# Editing a minibinder against a transposase IS200-like domain-containing protein

The binder covers part of a β-sheet, with its neighboring loops and helices, on the target, a transposase IS200-like domain-containing protein. All structures and binding effects here are model predictions, not experimental findings.

Target sequence: MDYQHTQNKVYLINYHLIWCPKRRKKVLTGDIKTRLEQIINEVAEQKEIRILALEVMPDHIHIFVSSHPNILIHNLIKAFKRRSSNLLRKEFPELLKLPSLWTHSYFVSTAGNVSSETIQKYIEAQNKQ

Starting binder: EEDEEEDEEEEEKDMQGLKEIMYSKVYKHLKKKLKKNNNNKTFTSTIYFVRDGEDYDDDDDDDDDDDDEDFEILEAYVVTVEPQ

Predicted structure:
């Protein structure tokens, strides 16, 4: 049995991600909630990211994801937010009453399986100026 | 009210309760790790509060990545779970 170079050892980083609509509006309900869940899953599939848990509450979203270490979590979050805002505001015009769908912020944490080196790279990306 | 230019201060208010939600989720996962390690090690994680920059509603697909530091860590909170 020989599978050298056919299998690269890749570890995954698990993240908790939380953010909310602008003004903390309780808009993530009904058809909007259902559509948001579909969009998040579509983005994850395109990025080859596994969604481990997805919880949409009326006023916030929590995503638990498994991601490759070479994907900067900031870029993944940007993809989720940009795609969902674009589609939801087109499909649900009531969302245009907000100046933006999402706040310009989020919470992120690892789920305890990330190395110090990975966290350091995240910090270095912040300070690379 | 809401169509006025709202600053980062207003968004910090929007986000206030979410820190506690994140803490709870992280704490729960660290408690699971403590149990799996037979109550044997201290486990620590950090929660980052991040400003992620520009509007995501721009449809012109203008790449705002021309500024590679379009995010900023505003706060960091340490969650620690210790053996009993």

Each candidate carries several edits and is compared with the parent, the best design so far. Edited positions always belong to the binder, and the residues they contact belong to the target.

## E11D, F43M, F49W, E82K

Helical E11 forms a salt bridge with target K22 and contacts T103 and H104. Strand residue F49 rests against S105 and F107, while F43 and E82 lack steady contacts. How does this candidate compare?

Prediction: Predicted binding is unchanged, and the parent stays. The shorter D11 keeps the salt bridge but loses H104. W49 retains F107 and hydrogen-bonds to S105, so gains and losses may balance.

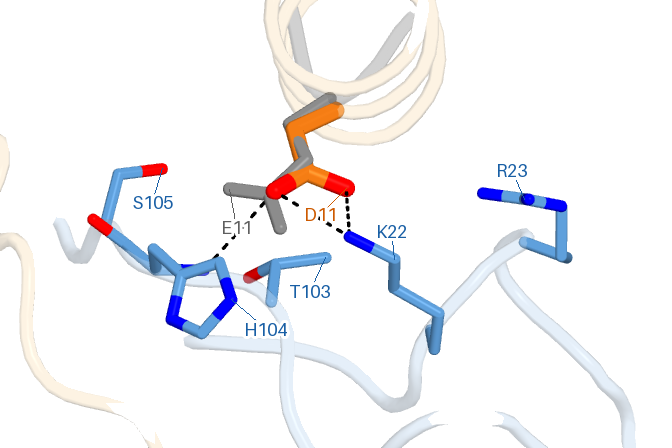
E11D beside target K22, T103 and H104, with the old side chain gray, the new one orange and target residues blue. In every panel, a dashed line is a polar contact in that particular model; the discussion ignores those that don't recur across predictions.

## V26H, H29M, V50W, D52W

In the helix, V26 grazes target H16 and H29 hydrogen-bonds to it. Strand residues V50 and D52 pair with the backbone of Y106 and H104, and D52 also salt-bridges to K81. What follows from these edits?

Prediction: A large predicted loss leaves the parent in place. No reliable bound arrangement emerges. Two tryptophans may crowd the paired strands, though the helix edits could contribute.

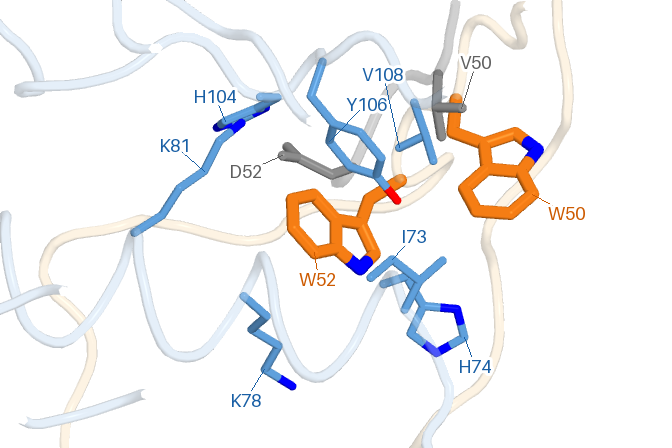
D52W and V50W near target K81, H104 and Y106.

## E2D, L18A, V50G, Y77F

Helical L18 nestles among target I18, W19, C20, R24, H60 and F107. V50 lies against Y106, Y77 skims F107, and E2 has no steady partner. What happens to binding?

Prediction: The edits are predicted to impair binding and are dropped. A18 reaches only F107, and G50 keeps only its backbone pairing. Lost hydrophobic packing is the likely cost.

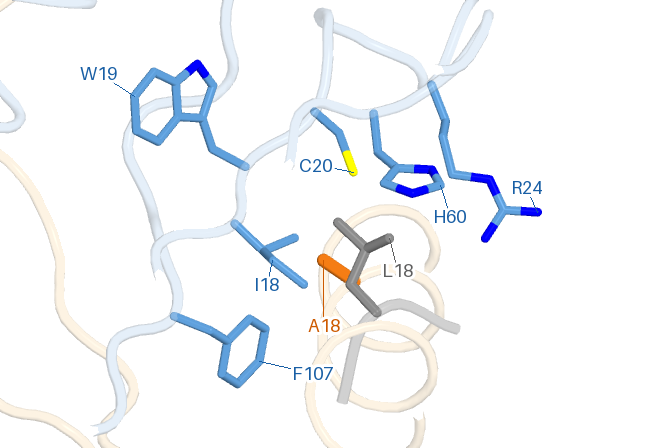
L18A among target I18, C20, H60 and F107.

## H29T, D52T, E54V, D68I

H29 contacts target H16 and F64, and D52 engages K81, H104 and Y106. In the long loop, E54 brushes H104 and D68 has no steady contact. How does this set fare?

Prediction: Predicted affinity increases, making this the new parent. T29 keeps the H16 hydrogen bond and meets A111. T52 gives up the K81 salt bridge but holds H104's backbone, while V54 leans on K78. Threonine's preference for strands may help, although no edit is isolated.

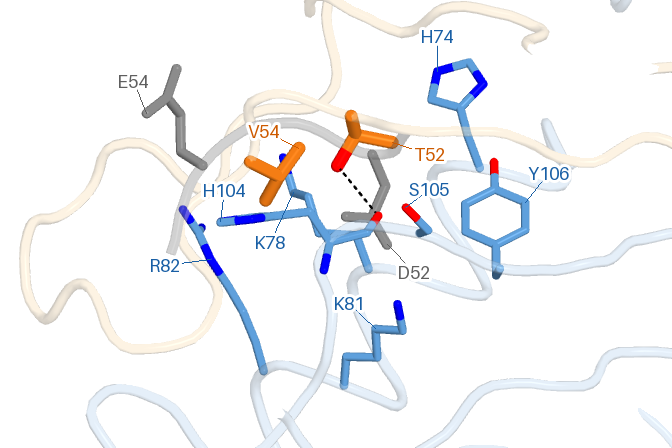
D52T and E54V beside target K78, K81 and H104.

## L18R, D58Y, D62N, D63Q

L18 occupies the patch around target I18, C20 and F107, and the three loop aspartates only graze R82 or K78. What is the effect?

Prediction: Predicted binding is sharply reduced, so the parent stands. R18 retains just C20 and F107, and N62 and Q63 make no steady contact. A positive charge probably suits this largely nonpolar patch poorly, especially beside target R24.

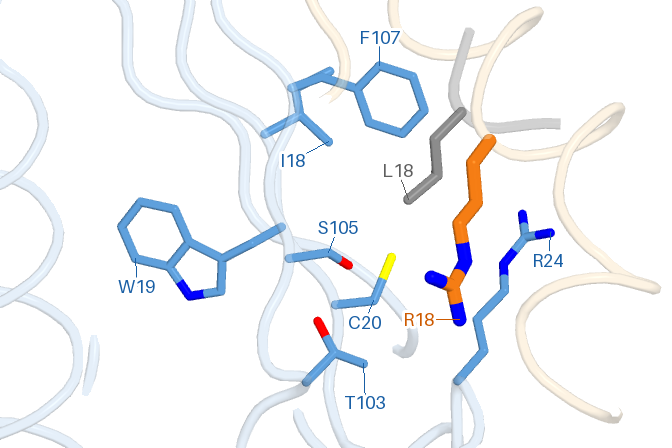
L18R near target I18, C20, R24 and F107.

## L18Q, D57L, D65F, E69Q

L18 sits in the same patch. In the loop, D57 bonds with target S85 and R89, while D65 and E69 salt-bridge to K78. How do neutral replacements do?

Prediction: The result is a predicted loss, and the parent remains. Q18 hydrogen-bonds to H60 but loses C20 and R24, and all three loop edits remove salt bridges. Either weaker packing or poorer charge matching could be responsible.

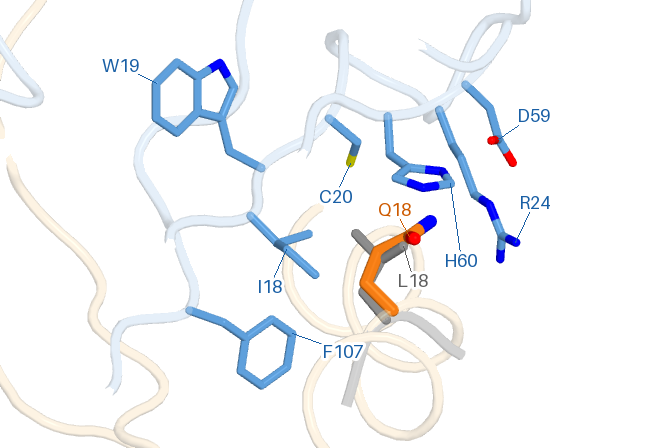
L18Q beside target I18, H60 and F107.

## K25R, D58N, D59R, I73Y

Helical K25 salt-bridges to target E55 and lies along H16 and H62. D58 and D59 skim R82 and N86, respectively, and strand residue I73 meets I123. What do these edits bring?

Prediction: Predicted affinity decreases steeply, and the parent is kept. The binder shifts, R25 trades its partners for H60, and Y73 loses contact. R59 lands near target R82, where repulsion may add to the cost.

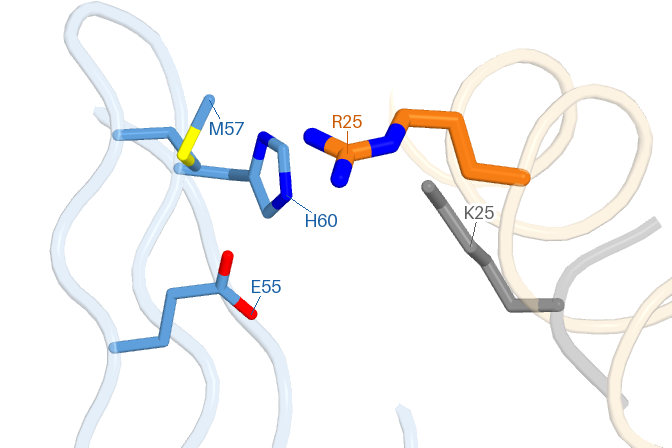
K25R near target E55, M57 and H60, with the parent superimposed on the candidate.

## V50I, D62G, E69Y, F71K

V50 pairs with target Y106, D62 grazes R82, and E69 salt-bridges to K78. Strand residue F71 touches H74 and Q126. Does binding change?

Prediction: The candidate is predicted to bind about as well as the parent, which stays. I50 preserves valine's contacts and K71 still reaches H74. Y69 loses the salt bridge, suggesting that this pairing is dispensable.

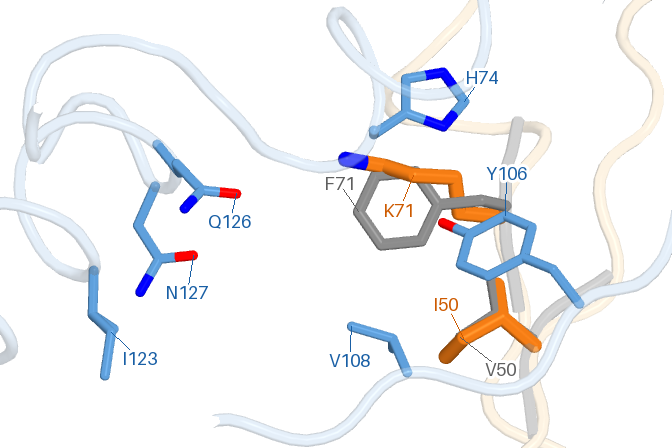
F71K and V50I with target H74, Y106 and Q126.

## E2M, E9K, E11D, V78S

E11 salt-bridges to target K22, touches T103, and hydrogen-bonds to H104 and S105. E2, E9 and V78 lack steady contacts. Where does this candidate land?

Prediction: It gives a predicted gain and becomes the parent. D11 keeps K22 and T103 and bonds to R23's backbone, while binder E8 takes up H104. These rearranged contacts may help, but E11D appeared earlier in a set with no predicted benefit, so it cannot take sole credit.

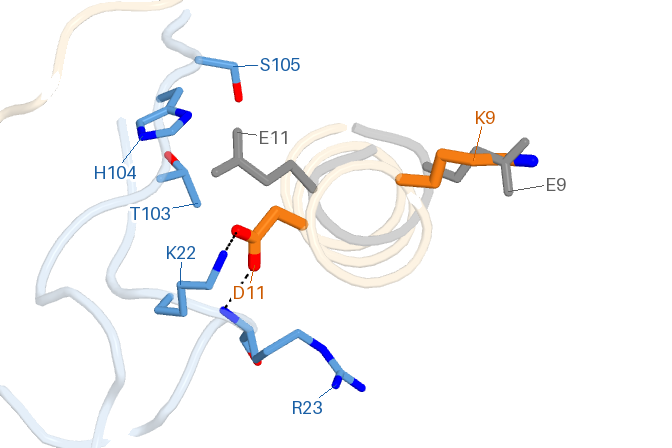
E11D and E9K with target K22, R23 and H104.

## D11L, E12P, D14K, K25N

Along the helix, D11, D14 and K25 form salt bridges with target K22, R23 and E55, respectively, and E12 brushes S105. What comes of replacing them?

Prediction: Predicted binding is reduced, and the edits are discarded. All three salt bridges vanish, with N25 touching only H62. Lost charge pairing is a plausible cause, and proline may also disturb the helix.

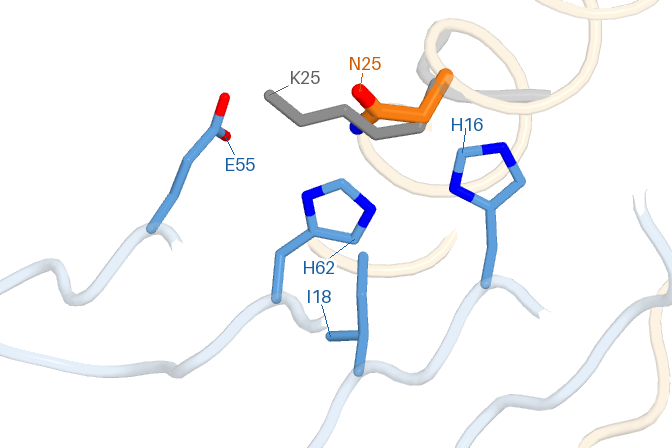
K25N beside target H16, E55 and H62.

## T42N, T52L, D55W, Y56A

T52 contacts target H104 and Y106. In the loops, T42 grazes N113, D55 bonds to R82 through its backbone, and Y56 lies among K78, K81, R82 and H104. How does the interface respond?

Prediction: These edits are predicted to impair binding severely and are not kept. The binder moves, L52 pairs with Y106 instead of H104, and W55 meets H104. A56 reaches only K81 and R82. Altered strand pairing and loss of the tyrosine ring may both matter.

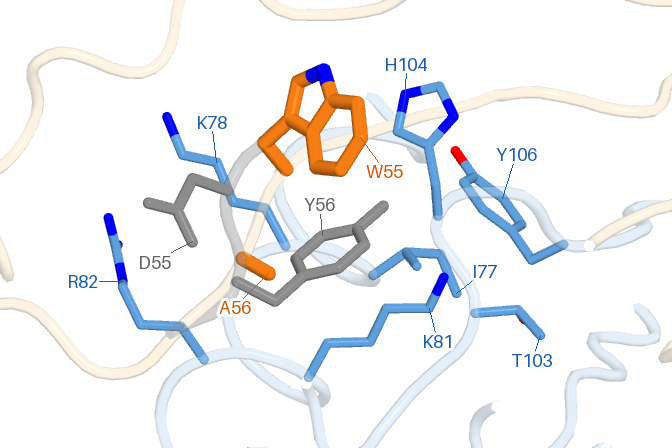
Y56A and D55W near target K78, K81, R82 and H104.

## M15V, T46N, D57L, D61Y

Helical M15 touches target W19, C20, T103, Y106 and F107. T46's backbone bonds to S109, D57 engages S85, R89 and S100, and D61 has no steady partner. What is the result?

Prediction: Predicted affinity decreases, leaving the parent unchanged. N46 keeps its bond and Y61 meets R82, but V15 loses W19 and L57 loses aspartate's polar bonds. D57L now appears in two predicted losses, suggesting that this acid is useful.

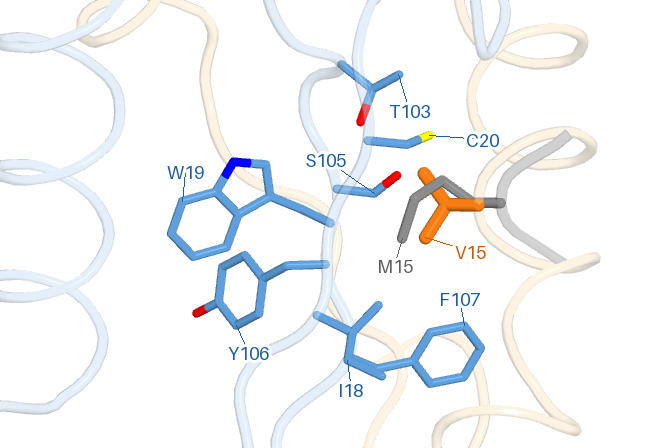
M15V among target W19, C20, Y106 and F107.

## G17P, F43W, T44V, D59Y

Helical G17 skims target R24, strand residues F43 and T44 skim N113, and loop residue D59 skims N86. Do these edits make a difference?

Prediction: Predicted affinity holds level, and the parent stays. W43 reaches N113 and V114, V44 pairs with N113's backbone, and Y59 lies against R82 and N86. Added peripheral contacts may simply be offset by losses elsewhere, such as binder E8's bond to H104.

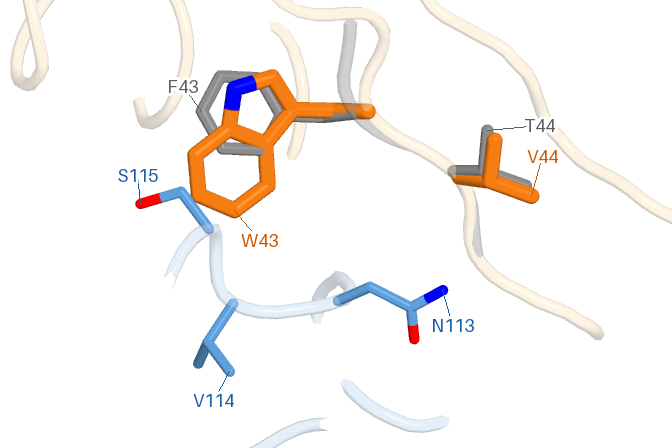
T44V and F43W beside target N113, V114 and S115.

## S45A, F49Y, F71I, I73V

On the binder's strands, S45 hydrogen-bonds to target S109 and T110, and F49 covers S105 through F107. F71 meets H74, Y122 and Q126, and I73 meets I123. How does this combination perform?

Prediction: There is no clear predicted change, so the parent remains. A45 loses its hydrogen bonds, Y49 gains one to S105, and I71 and V73 preserve much of the packing. These positions seem tolerant of conservative edits.

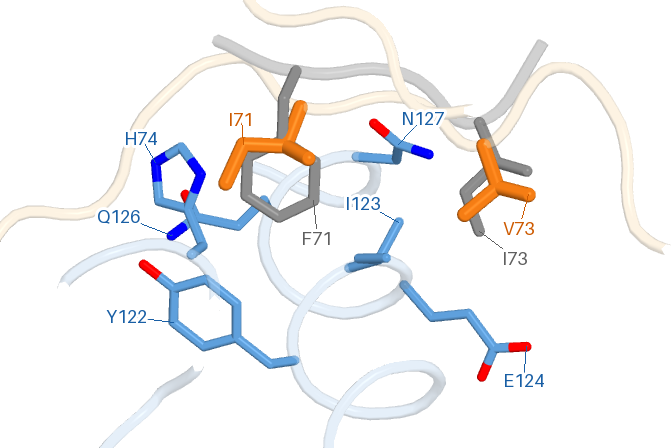
F71I and I73V near target H74, I123 and Q126.

## T29H, S45A, T52D, E69K

T29 hydrogen-bonds to target H16, S45 to S109 and T110, and T52 to H104. E69 salt-bridges to K78. Two edits restore starting residues; what happens?

Prediction: A large predicted loss rules out the candidate. D52 regains the K81 salt bridge, but H29 misses H16, and A45 and K69 lose their polar bonds. S45A and loss of E69's salt bridge were each tolerated earlier, so suspicion falls on the reversions or on lysine near a positive surface.

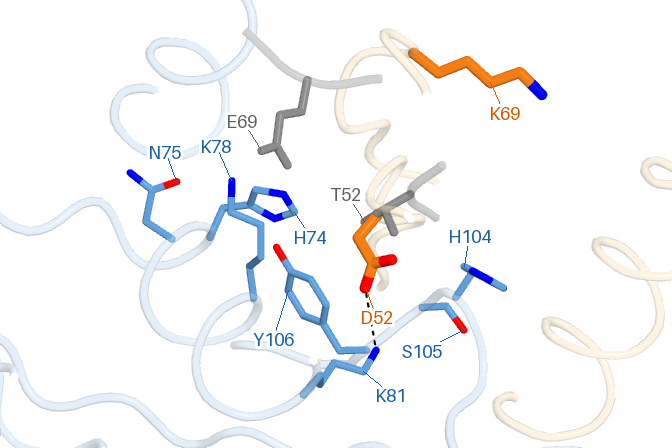
T52D and E69K with target K78, K81 and H104.

## D7E, E10Q, F71I, E72R

Helical D7 salt-bridges to target K22 and R23, and E10 lies against R23. F71 touches H74, Y122 and Q126, while E72 lacks a steady contact. What is the outcome?

Prediction: Predicted binding is unchanged, and the parent is retained. E7 keeps K22, Q10 keeps R23, and I71 keeps H74 and Q126. Enough of the original contacts apparently survive.

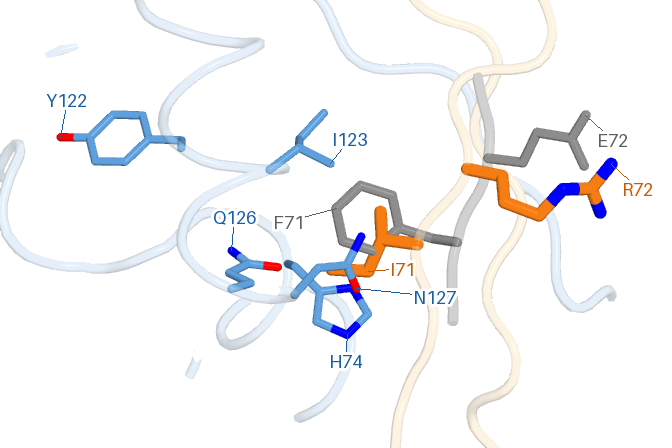
F71I and E72R near target H74, I123 and Q126.

## D11I, K19M, E69Q, Y77F

D11 engages target K22, R23 and T103, and E69 salt-bridges to K78. Helical K19 and strand residue Y77 graze F107. How do these replacements fare?

Prediction: Predicted binding is reduced, and the parent stays. M19 settles against F107, but I11 and Q69 lose their contacts. Together with the earlier set containing D11L, this suggests that position 11 needs an acid to pair with K22.

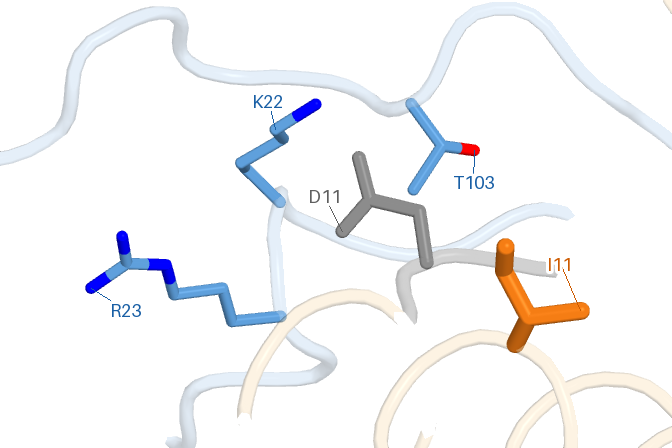
D11I beside target K22, R23 and T103.

## The resulting design

The best design carries H29T, D52T, E54V and D68I, together with E2M, E9K, E11D and V78S. Its interface is modelled with confidence, and it is predicted to bind better than the starting binder.

Final binder: EMDEEEDEKEDEKDMQGLKEIMYSKVYKTLKKKLKKNNNNKTFTSTIYFVRTGVDYDDDDDDDDDDDIEDFEILEAYSVTVEPQ

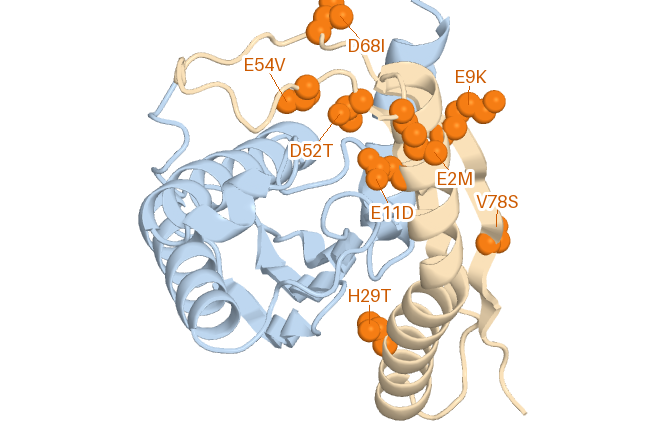
The final complex, with the target pale blue, the binder pale orange and side chains that differ from the start as orange spheres.

## What this target wants

Because edits come in groups, individual preferences remain inferences. The predictions favor a helix with hydrophobic M15, L18 and M22 over target I18, C20 and F107. Charges flank this core: acids at binder positions 11 and 14 face target K22 and R23, and lysine at 25 faces target E55. Threonine at 29 bonds to target H16.

They also favor a strand paired with target H104 through S109, with an aromatic residue at binder position 49, valine or isoleucine at 50, and threonine at 52. Binder V54, Y56 and D57 cover the basic stretch from target K78 to R89.

The predictions argue against small or polar residues at binder position 18, hydrophobic ones at 11 or 57, bulky ones at 50 and 52, and positive charges at 59 or 69.